The target is a DUF982 domain-containing protein from Hyphomicrobiales.

Target sequence: MMDNKPFETPVVVELGHVGKYRQIRSAQEAAECLMTVWPLNRGPRHRDALDTCLKVLEGYRSTADARRALIEAARESEVLVPDDRLSDDRLH

Starting nanobody, numbered sequentially along the chain: EVQVVESGGGLVQPGGSLRLSCAASGFSLSDKGAFLGWYRQAPGNQHERVAIIFSSGSTDYPDSVKGRFTISRDNAKNTGYLQMNSLKSEDTAVYYCAAIDFSRRSRRYWGQGTQVTVSS

All structures here are computed, and each change in binding reflects how a predictive model rates that variant's interface, not a measurement.

The first design swaps the nanobody's phenylalanine 54 to tyrosine and serine 106 to threonine. Phe54, in CDR2, rests against the target's Glu32 and Met35, while Ser106, in CDR3, touches target Asn4 and hydrogen-bonds to Gln28. Predicted affinity decreases, so the starting sequence remains the baseline. The variant has no reliable modelled placement; the added ring hydroxyl may be hard to accommodate, but either swap could be responsible.

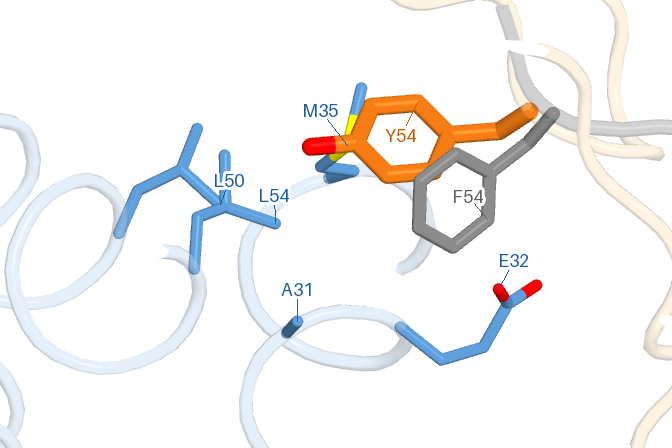
Phenylalanine 54 to tyrosine, overlaid on the baseline pose near target Glu32 and Met35, with the old side chain gray, the new one orange and target residues blue. These views use one predicted model apiece and draw its polar contacts as dashes; the text goes by what most predictions agree on, which may be fewer bonds.

Phenylalanine 54 to isoleucine is paired with tyrosine 61 to leucine, both in CDR2. Phe54 lies on target Glu32 and Met35, whereas Tyr61 only grazes target Arg47. Predicted binding is improved, and both swaps enter the baseline. The new residues keep those contacts, and the binder's Phe35 now meets target Ala31 and Glu32. That extra packing may explain the gain, which cannot be assigned to either swap alone.

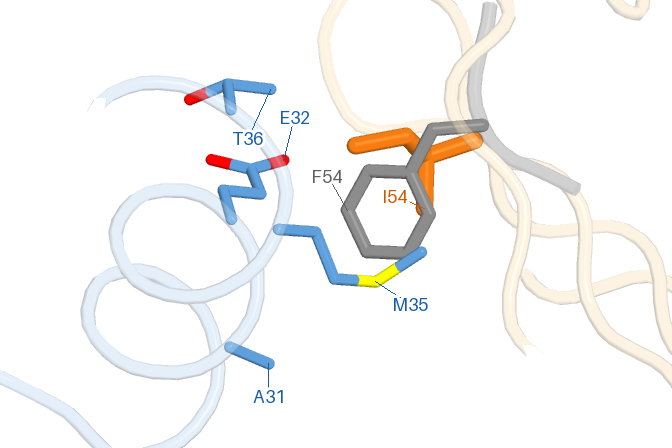
Phenylalanine 54 to isoleucine, beside target Ala31, Glu32, Met35 and Thr36.

Aspartate 60 to tyrosine alters a CDR2 residue that forms a salt bridge with target Arg47, touches Leu50 and sits near the similarly charged Asp51. The design scores below the baseline and is set aside. Its binding position is uncertain, but tyrosine cannot form the salt bridge, and that loss plausibly outweighs any relief from repulsion.

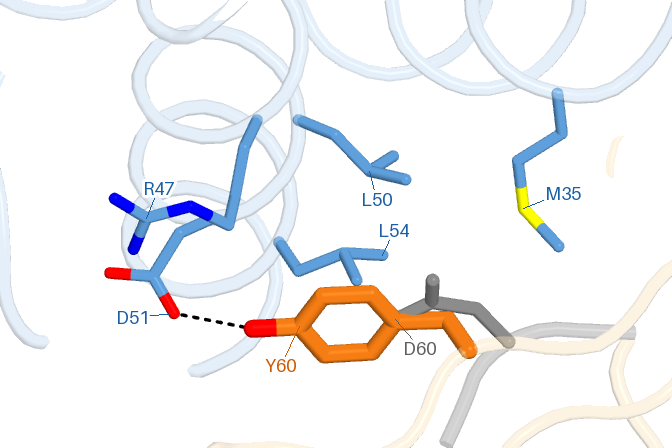
Aspartate 60 to tyrosine, among target Arg47, Leu50 and Asp51.

In CDR1, phenylalanine 35 to arginine replaces the ring lying against target Ala31 and Glu32. This swap is predicted to diminish binding sharply, and Phe35 stays. No dependable arrangement of the complex emerges. Although the nearby glutamate offers an opposite charge, the position probably needs nonpolar packing that a flexible, charged side chain supplies poorly.

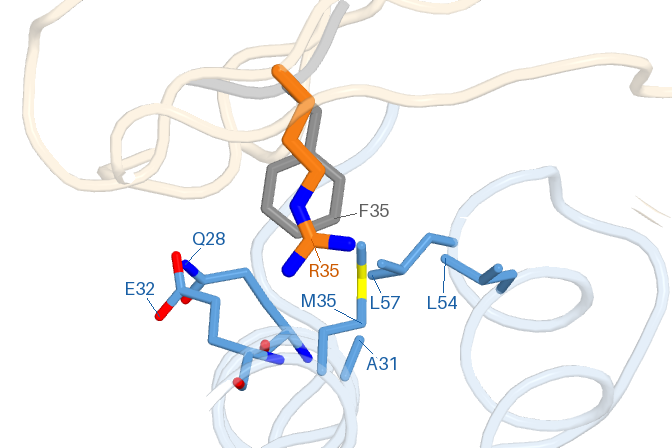
Phenylalanine 35 to arginine, overlaid on the baseline pose near target Ala31, Glu32 and Leu57.

The next design combines leucine 29 to isoleucine with isoleucine 54 to phenylalanine, restoring the original ring. Leu29, in CDR1, has no consistent target contact, and Ile54 touches target Glu32 and Met35. Predicted affinity increases greatly, making this the baseline.

The nanobody shifts, and Phe54 now spans target Ala31, Glu32, Met35, Leu54 and Leu57, a largely nonpolar helical surface. The binder's Lys32 backbone and Ser56 gain hydrogen bonds to target Gln28 and Glu32, respectively, and its Arg49 gains a salt bridge to target Asp51. Binder Phe35 leaves its earlier partners. The ring seems to suit this new pose, but it was also present at the start, so Ile29, still without steady contact, may help indirectly by shaping CDR1.

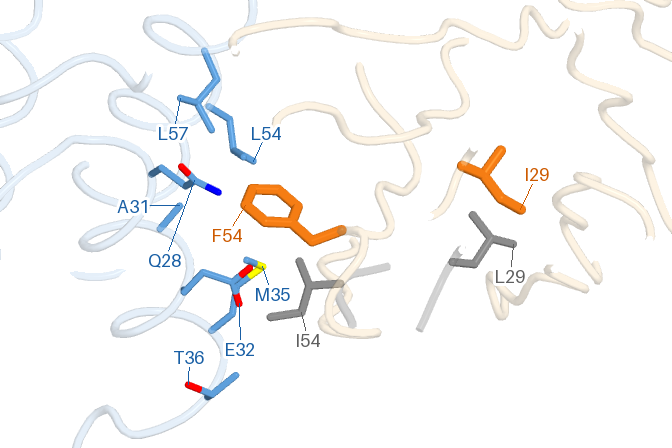
Isoleucine 54 to phenylalanine and leucine 29 to isoleucine, with target Ala31, Glu32, Met35, Leu54 and Leu57.

Aspartate 60 to glutamine neutralizes a side chain that now touches target Met35 and Leu50 while pairing with Arg47. Predicted binding is reduced, and the aspartate is retained. Gln60 preserves the packing but lacks the salt bridge, and binder Ser58 loses contact with target Met35. As with tyrosine, the result suggests that the negative charge is useful despite nearby target Asp51.

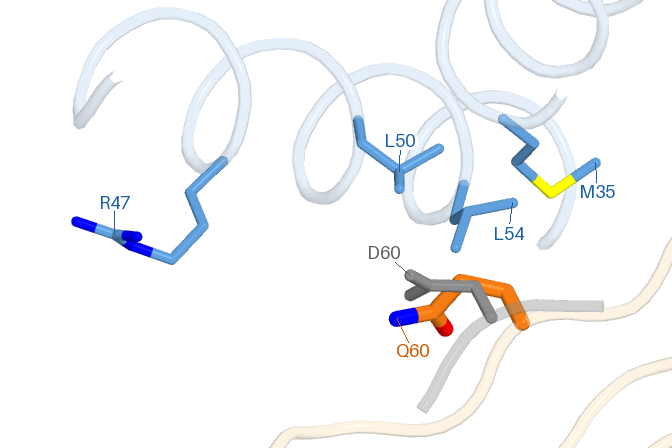
Aspartate 60 to glutamine, beside target Met35, Arg47 and Leu50.

Serine 56 to histidine, in CDR2, comes with isoleucine 100 to lysine, in CDR3. Ser56 hydrogen-bonds to target Glu32, and Ile100 leans on target Glu58. The pair scores far below the baseline and is dropped. The model cannot place this variant with confidence. Histidine may be too bulky for the serine's site, or lysine may bring charge where nonpolar packing is needed.

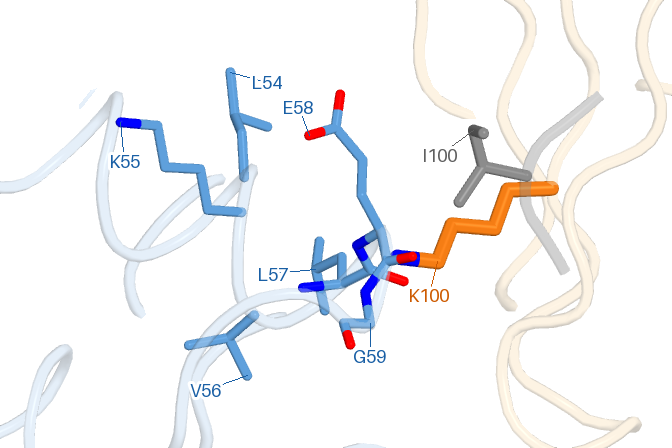
Isoleucine 100 to lysine, overlaid on the baseline pose near target Leu57 and Glu58.

Another design swaps phenylalanine 35 to tyrosine and aspartate 60 to tyrosine. Phe35 now sits against target Leu57 and Glu58, while Asp60 contacts target Met35, Leu50 and Arg47. Together the swaps are expected to reduce affinity, and neither is kept. Tyr35 still touches Leu57 and hydrogen-bonds to Glu58, and Tyr60 retains the packing without the salt bridge. The missing charge could account for the decline, leaving the effect of Tyr35 unresolved.

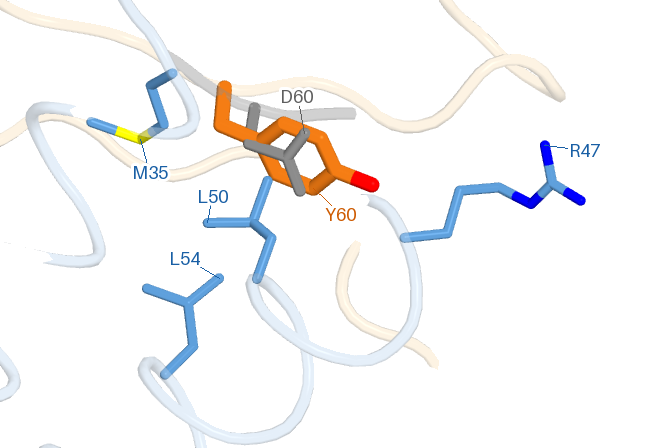
Aspartate 60 to tyrosine, with target Met35, Arg47, Leu50 and Leu54.

Lysine 32 to threonine, in CDR1, accompanies arginine 104 to tyrosine, in CDR3. Lys32 bonds through its backbone to target Gln28, and Arg104 has no stable partner. Predicted affinity decreases steeply, so the baseline holds. Thr32 makes no lasting contact, Tyr104 reaches target Met1, and the binder's serines lose hydrogen bonds to target Glu32 and Lys5. Losses across all three loops suggest a disturbance extending beyond the swapped residues.

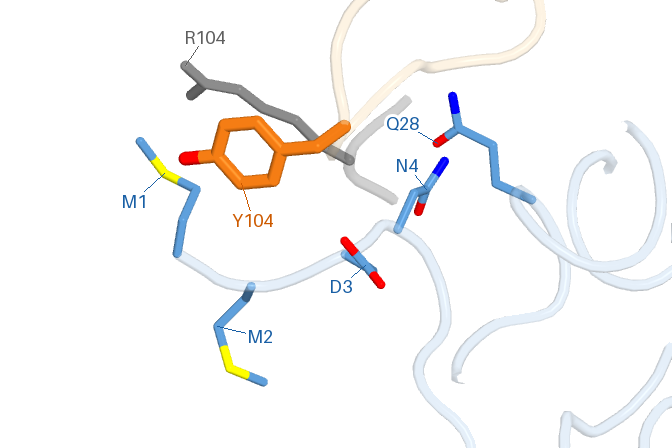
Arginine 104 to tyrosine near target Met1 and Asn4, with the earlier binder overlaid on the new pose.

Within CDR3, isoleucine 100 to asparagine is joined by arginine 108 to isoleucine. Ile100 contacts target Glu58, while Arg108 hydrogen-bonds to that residue's backbone and both bonds to and lies against target Tyr60. Predicted binding is greatly reduced, and both swaps are discarded. There is no trustworthy pose to inspect, but isoleucine cannot reproduce arginine's side-chain hydrogen bonds, and asparagine offers less nonpolar surface; either may matter.

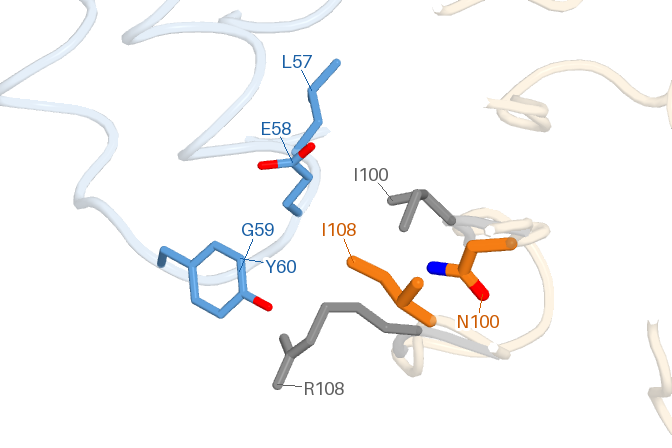
Arginine 108 to isoleucine and isoleucine 100 to asparagine, overlaid on the baseline pose near target Glu58 and Tyr60.

Isoleucine 100 to tyrosine and arginine 104 to phenylalanine put aromatic rings into CDR3. Of the old residues, only Ile100 has a steady contact, with target Glu58. The design scores far below the baseline and is not adopted. Its placement is unresolved. Crowding at position 100 is one possibility, though removing Arg104 could also affect the loop.

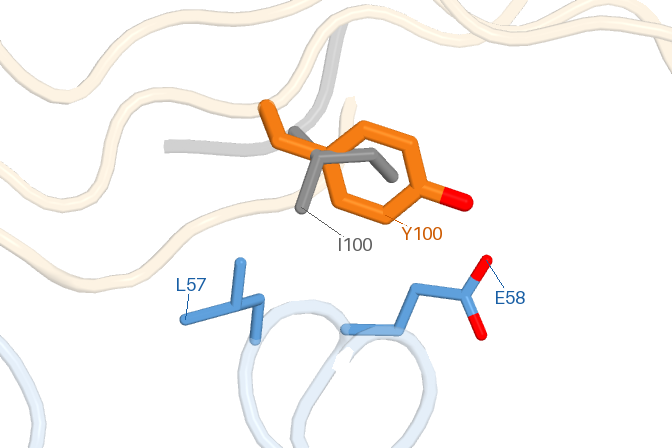
Isoleucine 100 to tyrosine, overlaid on the baseline pose beside target Leu57 and Glu58.

Phenylalanine 102 to serine changes a CDR3 residue that rests on target Gln28 and Leu57. This single swap is predicted to diminish binding markedly, so Phe102 remains. Ser102 hydrogen-bonds to Gln28 and still touches Leu57, but the binder's Lys32 backbone loses its own bond to Gln28. A small polar group apparently cannot replace the ring's broad packing surface.

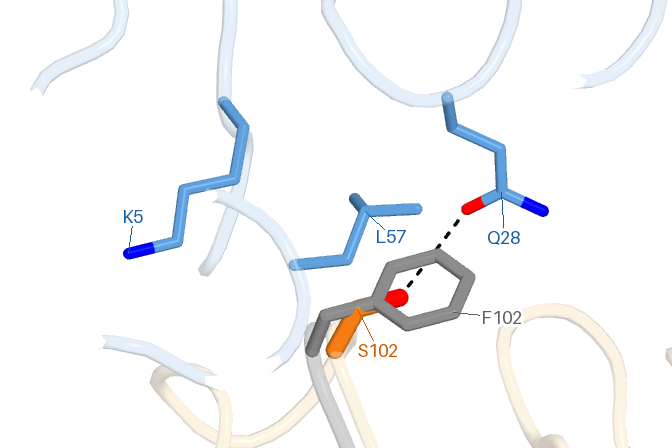
Phenylalanine 102 to serine, among target Lys5, Gln28 and Leu57.

Phenylalanine 54 to valine is combined with phenylalanine 102 to tryptophan. The first ring covers the target patch around Met35 and Leu54, and the second meets target Gln28 and Leu57. A large decrease in predicted affinity leaves the baseline as it is. Trp102 keeps the same partners, but Val54 reaches only Met35, the pose shifts, and hydrogen bonds to target Gln28 and Glu32 disappear. Underfilling at position 54 is a likely contributor, although tryptophan's bulk may share the responsibility.

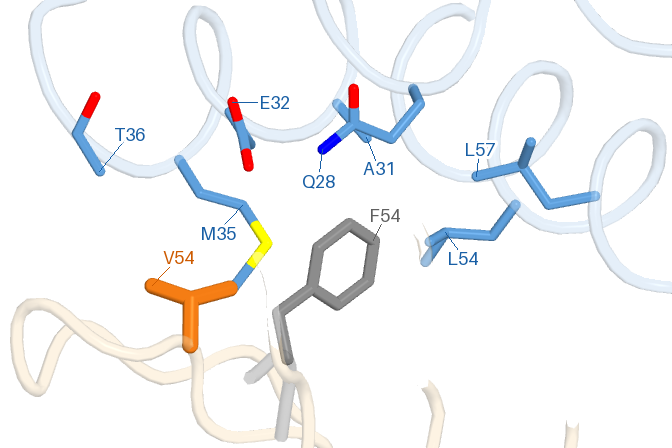
Phenylalanine 54 to valine, with target Ala31, Glu32, Met35, Leu54 and Leu57.

Serine 58 to alanine is tested with phenylalanine 102 to tyrosine. Ser58, in CDR2, hydrogen-bonds to target Glu32 and touches Met35, while Phe102 lies on target Gln28 and Leu57. Predicted binding is essentially unchanged, and the baseline is kept. Ala58 retains only the Met35 contact, while Tyr102 preserves the ring's packing and also reaches target Asn4. Both swaps seem tolerated, though opposing effects could be cancelling.

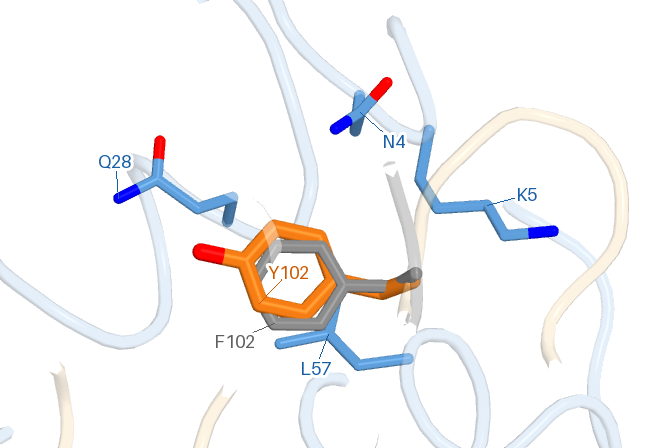
Phenylalanine 102 to tyrosine, beside target Asn4, Gln28 and Leu57.

Glycine 33 to asparagine adds a side chain at a CDR1 position with no regular target contact. The swap is expected to enhance affinity and is carried forward. Asn33 hydrogen-bonds to target Asn4, and the backbone of binder Arg104 gains a bond to target Lys5. The amide probably helps secure the target's N-terminal loop, and replacing glycine may also steady CDR1.

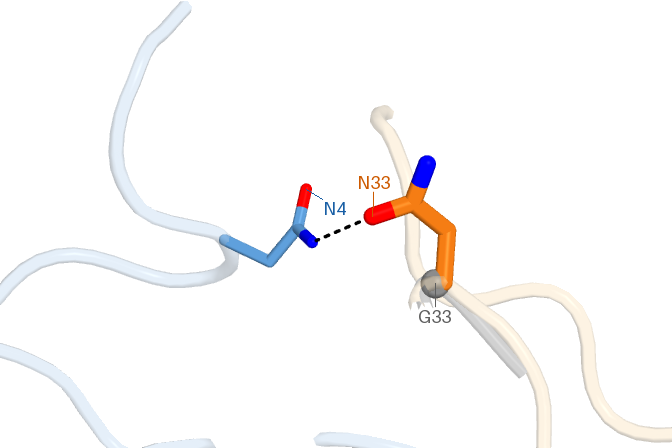
Glycine 33 to asparagine, next to target Asn4.

Leucine 61 to tyrosine restores the starting residue at a position that only brushes target Arg47. The design scores about level with the baseline, and Leu61 stays. Tyr61 hydrogen-bonds to Arg47 through its own backbone, which requires no particular side chain. The choice between these residues appears to matter little in this setting.

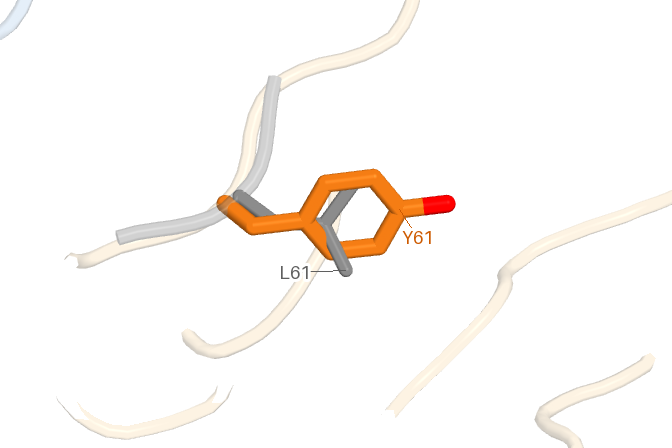
Leucine 61 to tyrosine, with no target residue close enough to be drawn.

Phenylalanine 102 to valine and serine 103 to tyrosine alter adjacent CDR3 residues. Phe102 now contacts target Asn4, Gln28 and Leu57, while Ser103 scarcely reaches Asn4. Predicted affinity decreases substantially, and neither swap is retained. Val102 loses Gln28, Tyr103 remains peripheral, and the binder's Phe35 and Ile100 both lose their packing against target Glu58. The result fits a need for a ring at position 102, without excluding an effect of Tyr103.

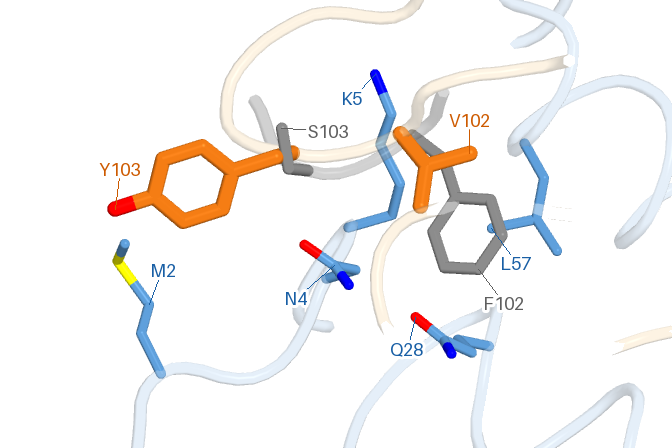
Phenylalanine 102 to valine and serine 103 to tyrosine, near target Asn4, Gln28 and Leu57.

Serine 106 to histidine is coupled with arginine 108 to methionine. Ser106 hydrogen-bonds to target Lys5 and the Leu57 backbone, and Arg108 to target Tyr60 and the Glu58 backbone. Predicted binding is reduced, so the baseline stands. His106 keeps only the Leu57 bond, and Met108 simply lies against Glu58. The thinner hydrogen-bond network is the likely cause.

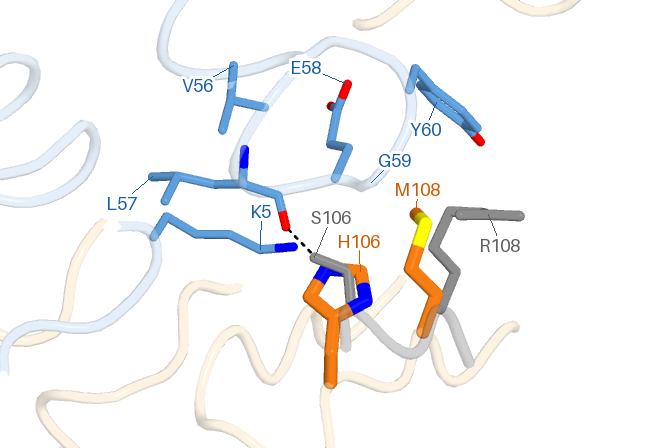
Serine 106 to histidine and arginine 108 to methionine, with target Lys5, Leu57, Glu58 and Tyr60.

Phenylalanine 102 to leucine is paired with serine 106 to valine. The ring touches target Asn4, Gln28 and Leu57, and the serine bonds to target Lys5 and the Leu57 backbone. These swaps are expected to reduce affinity considerably and are left out. Leu102 still meets Gln28 and Leu57 and bonds through its backbone to Asn4, but Val106 has no persistent contact, and binder Asn33 loses its hydrogen bond. Removing the hydroxyl and the ring may each contribute.

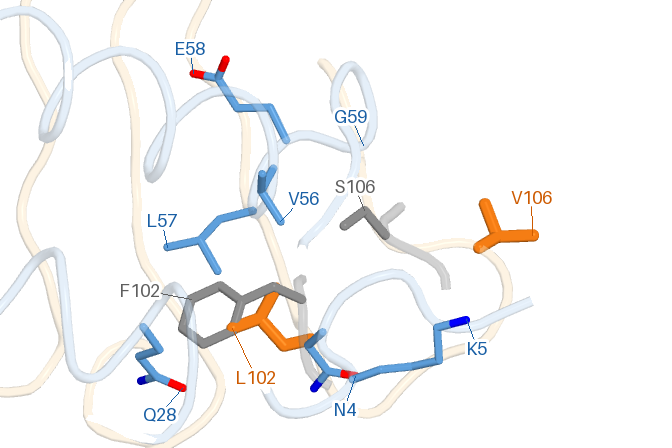
Phenylalanine 102 to leucine and serine 106 to valine, near target Asn4, Lys5, Gln28 and Leu57.

The best design overall scores far above the start and differs from it by leucine 29 to isoleucine, glycine 33 to asparagine and tyrosine 61 to leucine.

Its sequence is: EVQVVESGGGLVQPGGSLRLSCAASGFSISDKNAFLGWYRQAPGNQHERVAIIFSSGSTDLPDSVKGRFTISRDNAKNTGYLQMNSLKSEDTAVYYCAAIDFSRRSRRYWGQGTQVTVSS

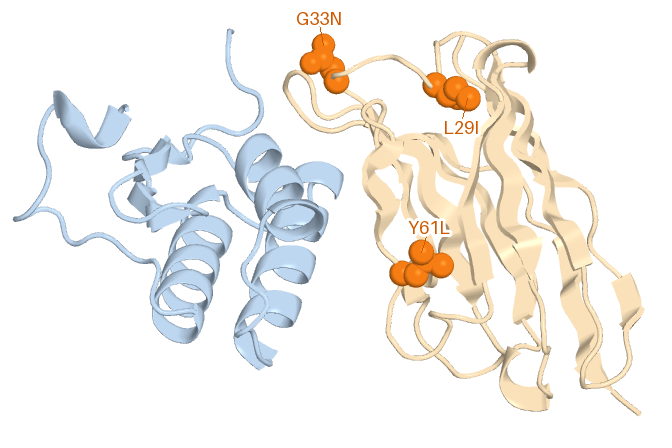
The whole final complex, with the target pale blue, the binder pale orange and side chains that differ from the start as orange spheres.

Against this target, the predictions favor a nonpolar core surrounded by specific polar contacts. In the final pose, binder Phe54 covers the helical surface around target Met35, Leu54 and Leu57, with binder Phe35, Ile52 and Ile100 extending the packing toward target Glu58. Binder position 102 appears to need an aromatic ring against target Gln28 and Leu57, with phenylalanine retained and tyrosine apparently tolerated.

Around that core, the predictions favor a negative charge at binder position 60 facing target Arg47, and asparagine at 33 reaching target Asn4. Paired swaps suggest, less directly, keeping small hydrogen-bonding residues at 56 and 106 and arginine at 108. The framework's Tyr39 and Arg49 also engage target Glu58, though neither is varied. Ile29 accompanies the largest gain without a clear contact to explain it, while positions 58 and 61 seem more permissive.

The changes to avoid, on these predictions, are neutralizing binder Asp60, putting arginine at 35, and replacing the ring at 102 with a smaller side chain. Designs that replace Ile100 with a polar, charged or aromatic residue, or Arg104 with an aromatic one, also score far lower, though always alongside another swap. An added hydrogen bond appears most useful when the existing packing and salt bridges stay in place.